Designing an antibody against cystatin-A3

The starting design is an antibody Fv whose heavy chain (HC) and light chain (LC) sit across a helix and neighboring strands of cystatin-A3 from Dictyostelium discoideum. All structures, and all gains or losses in binding, are computed rather than measured.

Starting design: VH: QVQLVQSGAEVKKPGASVKVSCKASGYNLTRAAIHWVRQAPGQGLEWMGRIFLSSGETKYAPRLQDRVTMTRDTSTSTVYMELSSLRSEDTAVYYCARFTSLFDGVSYWGQGTTVTVSS VL: DVVMTQSPLSLPVTLGQPASISCKSSQSLVRYDAEANLNWFQQRPGQSPRRLIYEVSERDSGVPDRFSGSGSGTDFTLKISRVEAEDVGVYYCMQRTYDPYTFGQGTRLEIK

Target: MTGGISPHPINATPEIQEITNTVKEQLEKKLGTNYSIFQAISYKKQLVNGMNYFIKVKTDNGYDHIRVYEAFKGTPNLVSVQQHKSLEDDITYF

The predicted pose of the binder on its target:
């Protein structure tokens, strides 16, 4: 059922960018902000009953790591965020 | 579950255009990019571009960008690739494909559409 | 454009023996210190291509474990530990780290 988080980050793909865009408004509402820059940089994934994606996102204010859950026949939903990250910060489980 | 079915073979004269369709079925296809890849007889594979079914956003290989157009119809889950100003070197099998790693790690390819350009 | 160079271009192999295919990129495929989007495809005679390996070393679902991928930077390898008759075909590497996506020229694997 639950696998471990992938050990190495993967370069973002157009498909990851689409997932990132899907949760952009959820994050903006949660943080009370609006982004002009919201670019997926890299990610790690974890097989669960669906997929958790842990995505490094470049924003207007630097970098955030977001956790997104997508159930097998579902849609992506924002789970949590770690703000104030750097490009060099490793993606970890959260 | 995911299936890509392409339109049939085409024979064209130089200077004409061709439009190949690719009908996608299966869940969560709206977030996937559909890629177009061609293969000239006896040759290797060439990436032509991609389109997202949901947004219609495209990216084209630079050497083809002035002649290729990709569009989609979300109501039928179909993408189209149109190549204009055809030349004999455009003779190839044209494939649509989805090769994402987001789920299952599975690639899906259409059956291919042979386009022959001859005078 | 990133040029992907495969060797050998023709690979005759005895059934049951290992095979190895090299793929070299004209520039590093490491971006943002993240793993390359390097894929391997198989095209059997008369068929559409199918992906074997993605993200350098991850097998697609249903791909036998005799196939493995490795490498980093500019040097990547596909290995088949024991070649079987159904492995005949052309093998392509492809990078999707940089636009445009580019394939190697292909390696034709044949049983000798």
């Amino acid at each position: 059922m639950t696998g471990g988080i992938s050990p190495h980050p993967i370069n973002a793909t157009p498909e990851i960018q689409e997932i990132t865009n899907t949760v952009k408004e959820q994050l903006e509402k949660k943080l009370g902000t609006n982004y002009s820059i919201f670019q997926a940089i890299s990610y790690k994934k974890q097989l669960v009953n669906g997929m958790n994606y842990f995505i490094k996102v470049k924003t207007d204010n630097g970098y955030d790591h977001i956790r997104v859950y997508e159930a097998f026949k579902g849609t992506p939903n924002l789970v949590s965020v770690q703000q104030h990250k750097s490009l060099e910060d490793d993606i970890t489980y959260f | 579950q995911v299936q890509l079915v392409q339109s049939g073979a085409e024979v064209k004269k130089p200077g004409a255009s061709v439009k190949v369709s690719c009908k996608a079925s299966g869940y969560n296809l709206t977030r996937a990019a559909i890629h177009w890849v061609r293969q000239a007889p006896g040759q290797g594979l060439e990436w032509m571009g991609r389109i997202f079914l949901s947004s219609g956003e495209t990216k084209y290989a630079p050497r083809l960008q002035d002649r290729v157009t990709m569009t989609r119809d979300t109501s039928t889950s179909t993408v189209y690739m149109e190549l204009s100003s055809l030349r004999s070197e455009d003779t190839a099998v044209y494939y649509c494909a989805r090769f994402t790693s987001l789920f299952d790690g599975v690639s899906y390819w259409g059956q291919g559409t042979t386009v022959t350009v001859s005078s | 454009d990133v040029v992907m160079t495969q060797s050998p271009l023709s690979l005759p192999v005895t059934l049951g023996q290992p095979a190895s295919i090299s793929c070299k990129s004209s520039q590093s495929l490491v971006r943002y210190d993240a793993e390359a989007n390097l894929n391997w495809f198989q095209q059997r005679p008369g068929q559409s291509p199918r992906r074997l390996i993605y993200e350098v070393s991850e097998r697609d679902s249903g791909v036998p474990d005799r196939f493995s991928g490795s490498g980093s930077g500019t040097d990547f390898t596909l290995k088949i530990s024991r070649v079987e008759a159904e492995d005949v075909g052309v093998y392509y590497c492809m990078q999707r780290t940089y636009d445009p996506y580019t394939f190697g020229q292909g390696t034709r694997l044949e049983i000798k």

Numbering is sequential along each chain, and residues without HC or LC belong to the target. HC Phe52 and HC Leu102 rest against the helix around Glu15, while LC Ala34 and LC Glu35 lie along Pro9 to Asn11. Salt bridges join HC Arg31 to Glu70, LC Glu55 to Lys45, and LC Arg96 to Glu15.

1. Does a variant changing HC asparagine 28 to serine and LC alanine 36 to asparagine still hold the target as well? Yes, about as well in the prediction, so the starting design remains the running best. HC 28 gives up a marginal contact with Glu70, and LC Asn36 adds a backbone hydrogen bond to Asn11.

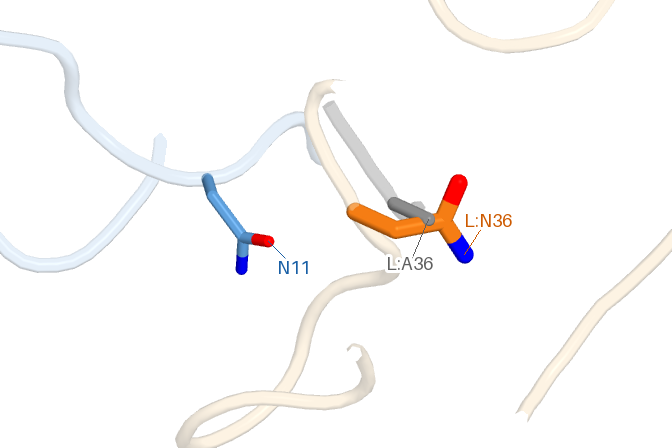
LC alanine 36 to asparagine beside Asn11, with the old side chain gray, the new one orange and the target blue. Here and below, any dashes link polar atoms that lie close in one sampled model; only those that persist from model to model count as bonds in the text.

2. Would HC arginine 31 to tyrosine help or hurt the interaction? Neither, by prediction, and it is not kept. The Glu70 salt bridge and Gly74 hydrogen bond give way to packing against Thr22, Thr75 and Pro76, which may compensate.

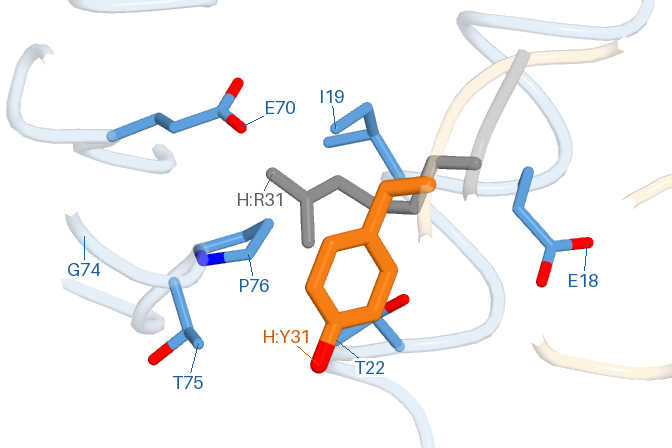
HC arginine 31 to tyrosine near Thr22, Glu70 and Pro76.

3. Would HC asparagine 28 to threonine with LC arginine 96 to glutamate tighten or loosen the grip? It is predicted to tighten, making this the running best. Neither new residue makes a lasting contact, and the Glu15 salt bridge disappears. New bonds elsewhere, including LC Asp33 to Ser42 and Lys56, may contribute, but neither mutation can be credited alone.

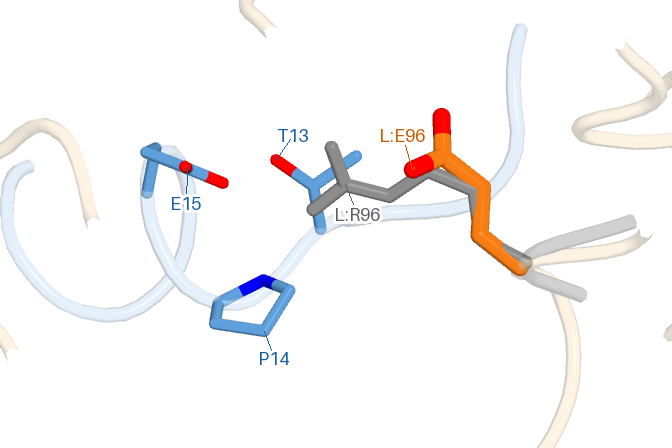
LC arginine 96 to glutamate near Thr13, Pro14 and Glu15.

4. How would binding shift with HC serine 101 to tryptophan and LC tyrosine 32 to tryptophan? It is expected to stay about level, and neither is kept. HC Trp101 covers Glu15, Ile16 and Ile19, but HC Leu102 loses those same contacts, suggesting a mere exchange. LC Trp32 retains Ile41 and loses Leu87.

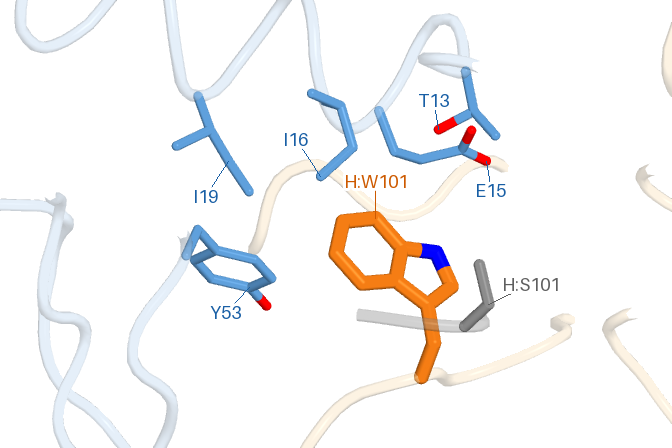
HC serine 101 to tryptophan near Glu15, Ile16 and Ile19, with the old binder laid onto the new pose.

5. Does the binder hold on as well after changing LC tyrosine 32 to phenylalanine? Yes, its predicted hold is similar, and the running best stands. Both rings lie against Ile41 and Leu87, so the hydroxyl seems dispensable at this hydrophobic patch.

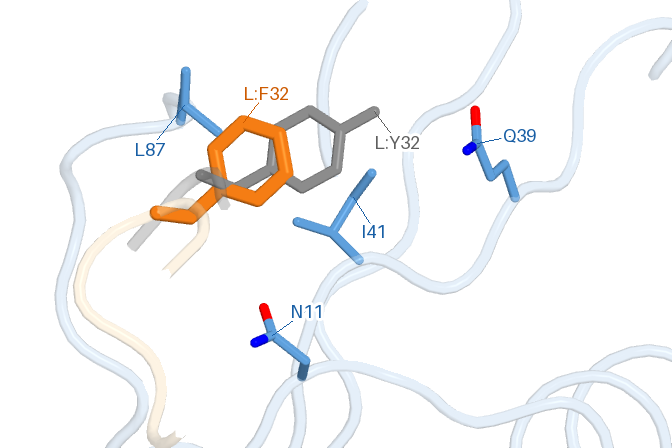
LC tyrosine 32 to phenylalanine beside Ile41 and Leu87.

6. Would LC glutamate 55 to tyrosine help or hurt? It hurts predicted binding and is dropped. Tyrosine still touches Ile10 and adds a hydrogen bond to Tyr43, but forfeits the Lys45 salt bridge. That loss, along with lost LC hydrogen bonds to the Asn11 backbone, may explain the decline.

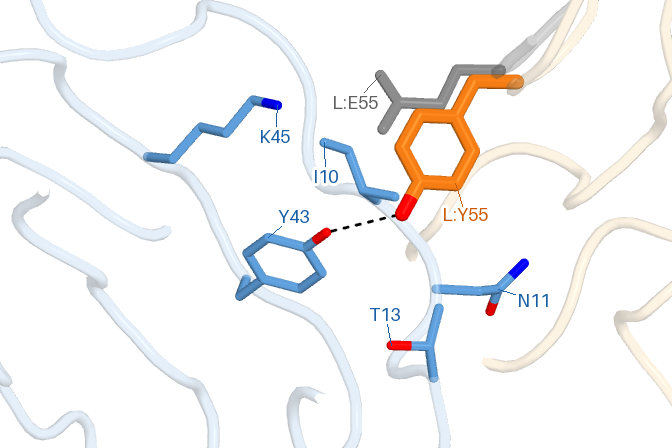
LC glutamate 55 to tyrosine near Ile10, Tyr43 and Lys45.

7. Would LC alanine 34 to glutamine tighten or loosen the grip? The modelled grip loosens, so alanine stays. Glutamine keeps Pro9 and Asn11 and reaches Ser42, but loses Ile10. A small side chain probably fits this close approach better.

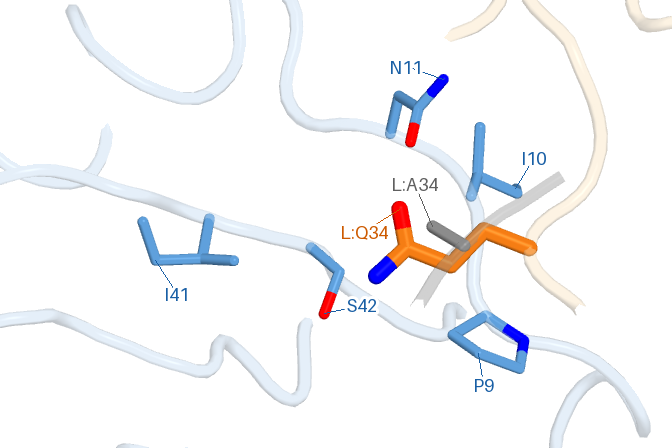
LC alanine 34 to glutamine near Pro9, Ile10, Asn11 and Ser42.

8. How would binding shift with HC alanine 32 to glycine, HC serine 101 to histidine and LC glutamate 35 to isoleucine? It is predicted to strengthen greatly, and all three carry forward. HC Gly32 gains a backbone hydrogen bond to Glu18, while HC 101 loses its bond to Lys45 and only grazes the target. LC Ile35 preserves backbone pairing with Pro9 and Asn11 and adds hydrophobic contact with Ile10. Glu18 also gains a salt bridge to HC Arg31 and escapes the like charge of HC Glu57. The individual contributions cannot be separated.

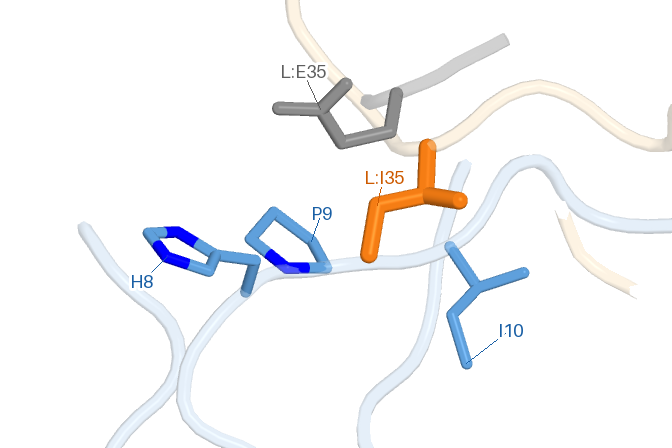
LC glutamate 35 to isoleucine beside His8, Pro9 and Ile10.

9. Does the binder hold on as well after returning LC glutamate 96 to arginine? Yes, and slightly better in the prediction, giving a new running best. Glutamate had no stable partner, whereas arginine restores the Glu15 salt bridge, a plausible source of the small gain.

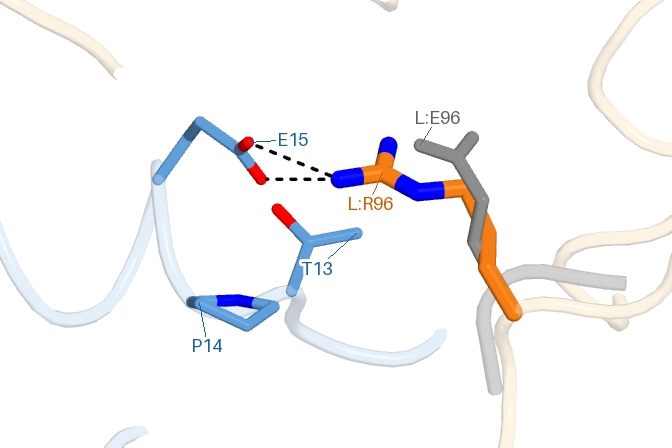
LC glutamate 96 to arginine near Thr13, Pro14 and Glu15.

10. Would LC valine 30 to leucine, LC asparagine 37 to leucine and LC arginine 96 to serine help or hurt? Neither, really, as computed, and none is kept. LC Leu30 brushes Asn11, LC Leu37 trades hydrogen bonds to Asn11 for packing against it and Thr13, and LC Ser96 loses the Glu15 salt bridge. New HC contacts may offset the losses.

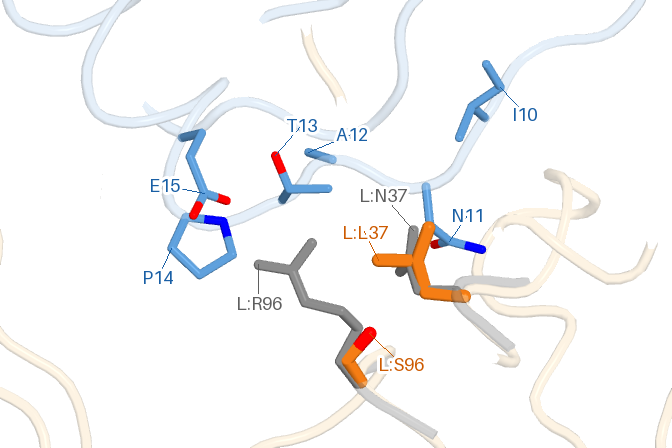
LC asparagine 37 to leucine and LC arginine 96 to serine near Asn11, Thr13 and Glu15.

11. Would LC isoleucine 35 to aspartate with LC asparagine 37 to glutamine tighten or loosen the grip? It is expected to loosen, so both are discarded. Each retains hydrogen bonding to the target's backbone, but LC Asp35 leaves His8 and Ile10, and LC Gln37 loses the bond to the Asn11 side chain. Either loss could matter.

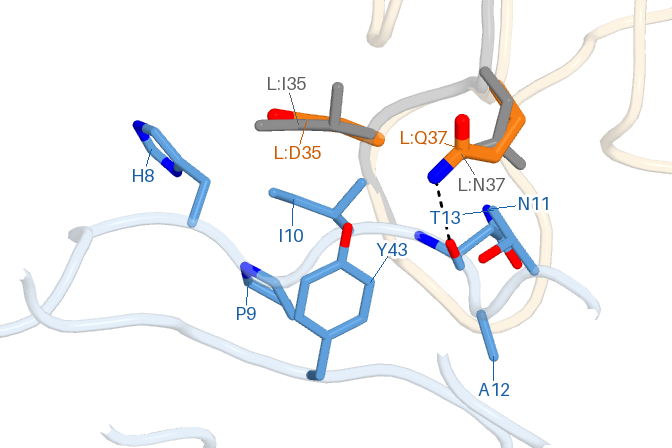
LC isoleucine 35 to aspartate and LC asparagine 37 to glutamine near His8, Ile10 and Asn11.

12. How would binding shift with HC glycine 32 to lysine? It is predicted to weaken sharply, and glycine stays. Lysine leans on Glu15 without forming a salt bridge, and the backbone bond to Glu18 vanishes, as does the bridge from HC Arg31 to Glu70. The long side chain probably displaces the loop.

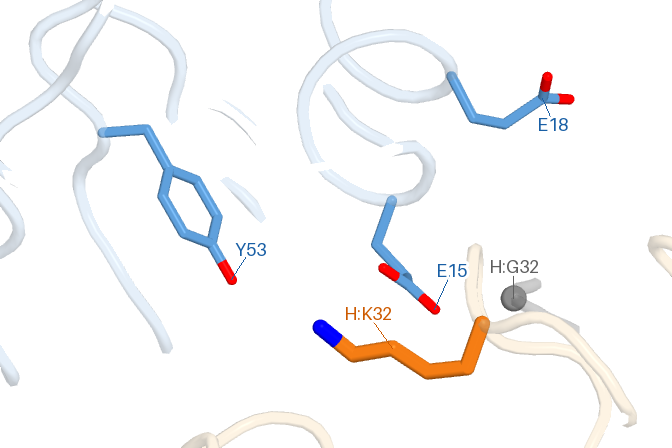
HC glycine 32 to lysine near Glu15, Glu18 and Tyr53.

13. Does a variant changing HC phenylalanine 52 to isoleucine and HC serine 54 to lysine hold on as well? No, its predicted hold is far weaker, and it is set aside. HC Ile52 keeps Glu18 but loses Pro14 and Glu15, while HC Lys54 only skims Glu18 and Thr22. Reduced helix coverage may be responsible, though neither mutation is tested alone.

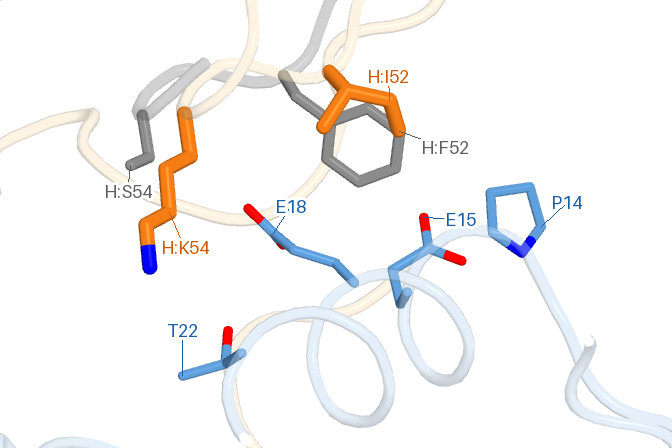
HC phenylalanine 52 to isoleucine and HC serine 54 to lysine near Pro14, Glu15, Glu18 and Thr22.

14. Would HC alanine 33 to leucine with HC phenylalanine 52 to methionine help or hurt? The pair helps predicted binding and joins the running best. HC Leu33 covers Pro14 and Glu15, where alanine hardly reached, and HC Met52 gives up Glu15 but retains Pro14 and Glu18. The two may fit the helix better together. Hydrogen bonds also form from HC Ser54 to Glu18 and HC His101 to Thr13.

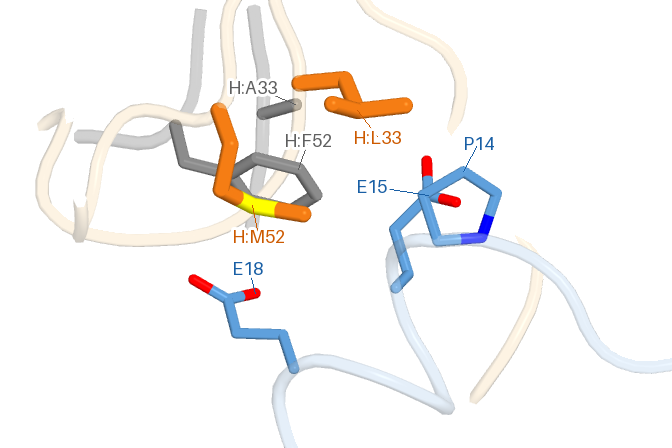
HC alanine 33 to leucine and HC phenylalanine 52 to methionine beside Pro14, Glu15 and Glu18.

15. Would HC aspartate 104 to glycine with LC isoleucine 35 to aspartate tighten or loosen the grip? The computed grip loosens, and neither is kept. HC 104 has no persistent contact in either form. LC Asp35 gains a hydrogen bond to His8 but again loses Ile10, suggesting that hydrophobic contact matters here, although an indirect effect of the glycine remains possible.

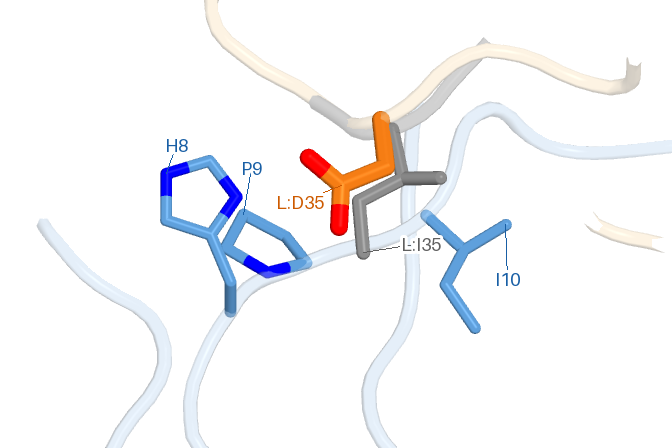
LC isoleucine 35 to aspartate beside His8, Pro9 and Ile10.

16. How would binding shift with HC methionine 52 to phenylalanine, HC histidine 101 to serine and LC asparagine 37 to leucine? It is predicted to weaken, so the running best stands. HC Phe52 still meets Pro14 and Glu18, but HC Ser101 loses Thr13, Glu15 and Lys45, and LC Leu37 replaces a hydrogen bond to Asn11 with packing. The lost polar contacts are a possible cause.

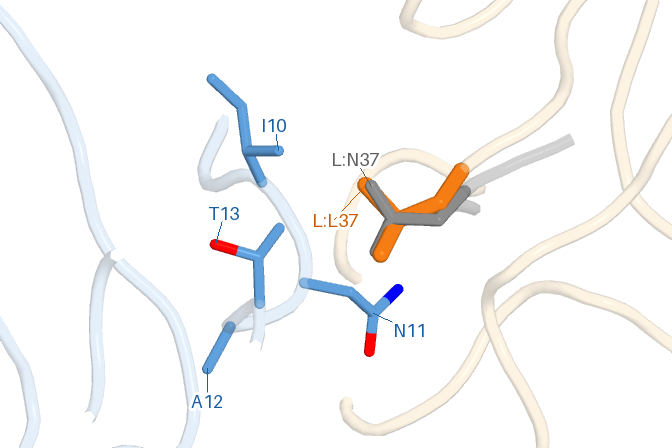
LC asparagine 37 to leucine near Asn11 and Thr13.

The best design overall is variant 14, predicted to bind far better than the start, with a confidently modelled interface. It carries HC Thr28, HC Gly32, HC Leu33, HC Met52, HC His101 and LC Ile35.

Final design: VH: QVQLVQSGAEVKKPGASVKVSCKASGYTLTRGLIHWVRQAPGQGLEWMGRIMLSSGETKYAPRLQDRVTMTRDTSTSTVYMELSSLRSEDTAVYYCARFTHLFDGVSYWGQGTTVTVSS VL: DVVMTQSPLSLPVTLGQPASISCKSSQSLVRYDAIANLNWFQQRPGQSPRRLIYEVSERDSGVPDRFSGSGSGTDFTLKISRVEAEDVGVYYCMQRTYDPYTFGQGTRLEIK

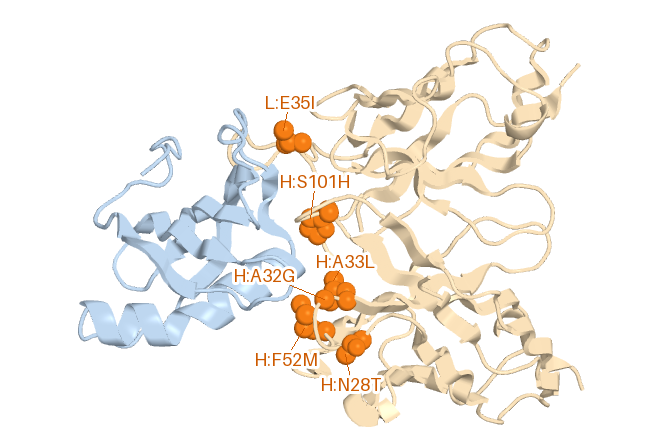
The final complex, with the target pale blue, the binder pale orange and side chains that differ from the start as orange spheres.

At the target's helix, the predictions favor tiny HC Gly32 bonding to Glu18, hydrophobic HC Leu33 and HC Met52 together over Pro14, and polar HC His101 at Thr13. HC Leu102 and HC Phe103 extend the packing to Tyr53, Met51 and Phe72. Arginines at HC 31 and LC 96 supply salt bridges but appear replaceable.

Along His8 to Asn11, the predictions favor small LC Ala34, hydrophobic LC Ile35 with its backbone pairing intact, hydrogen-bonding LC Asn37 and acidic LC Glu55, with an aromatic ring at LC 32 over nearby Ile41 and Leu87. They disfavor lysine at HC 32, glutamine at LC 34 and tyrosine at LC 55, as well as the combinations containing LC Asp35 or pairing HC Ile52 with HC Lys54. Although the helix is acidic, close fit appears to count for more than added positive charge.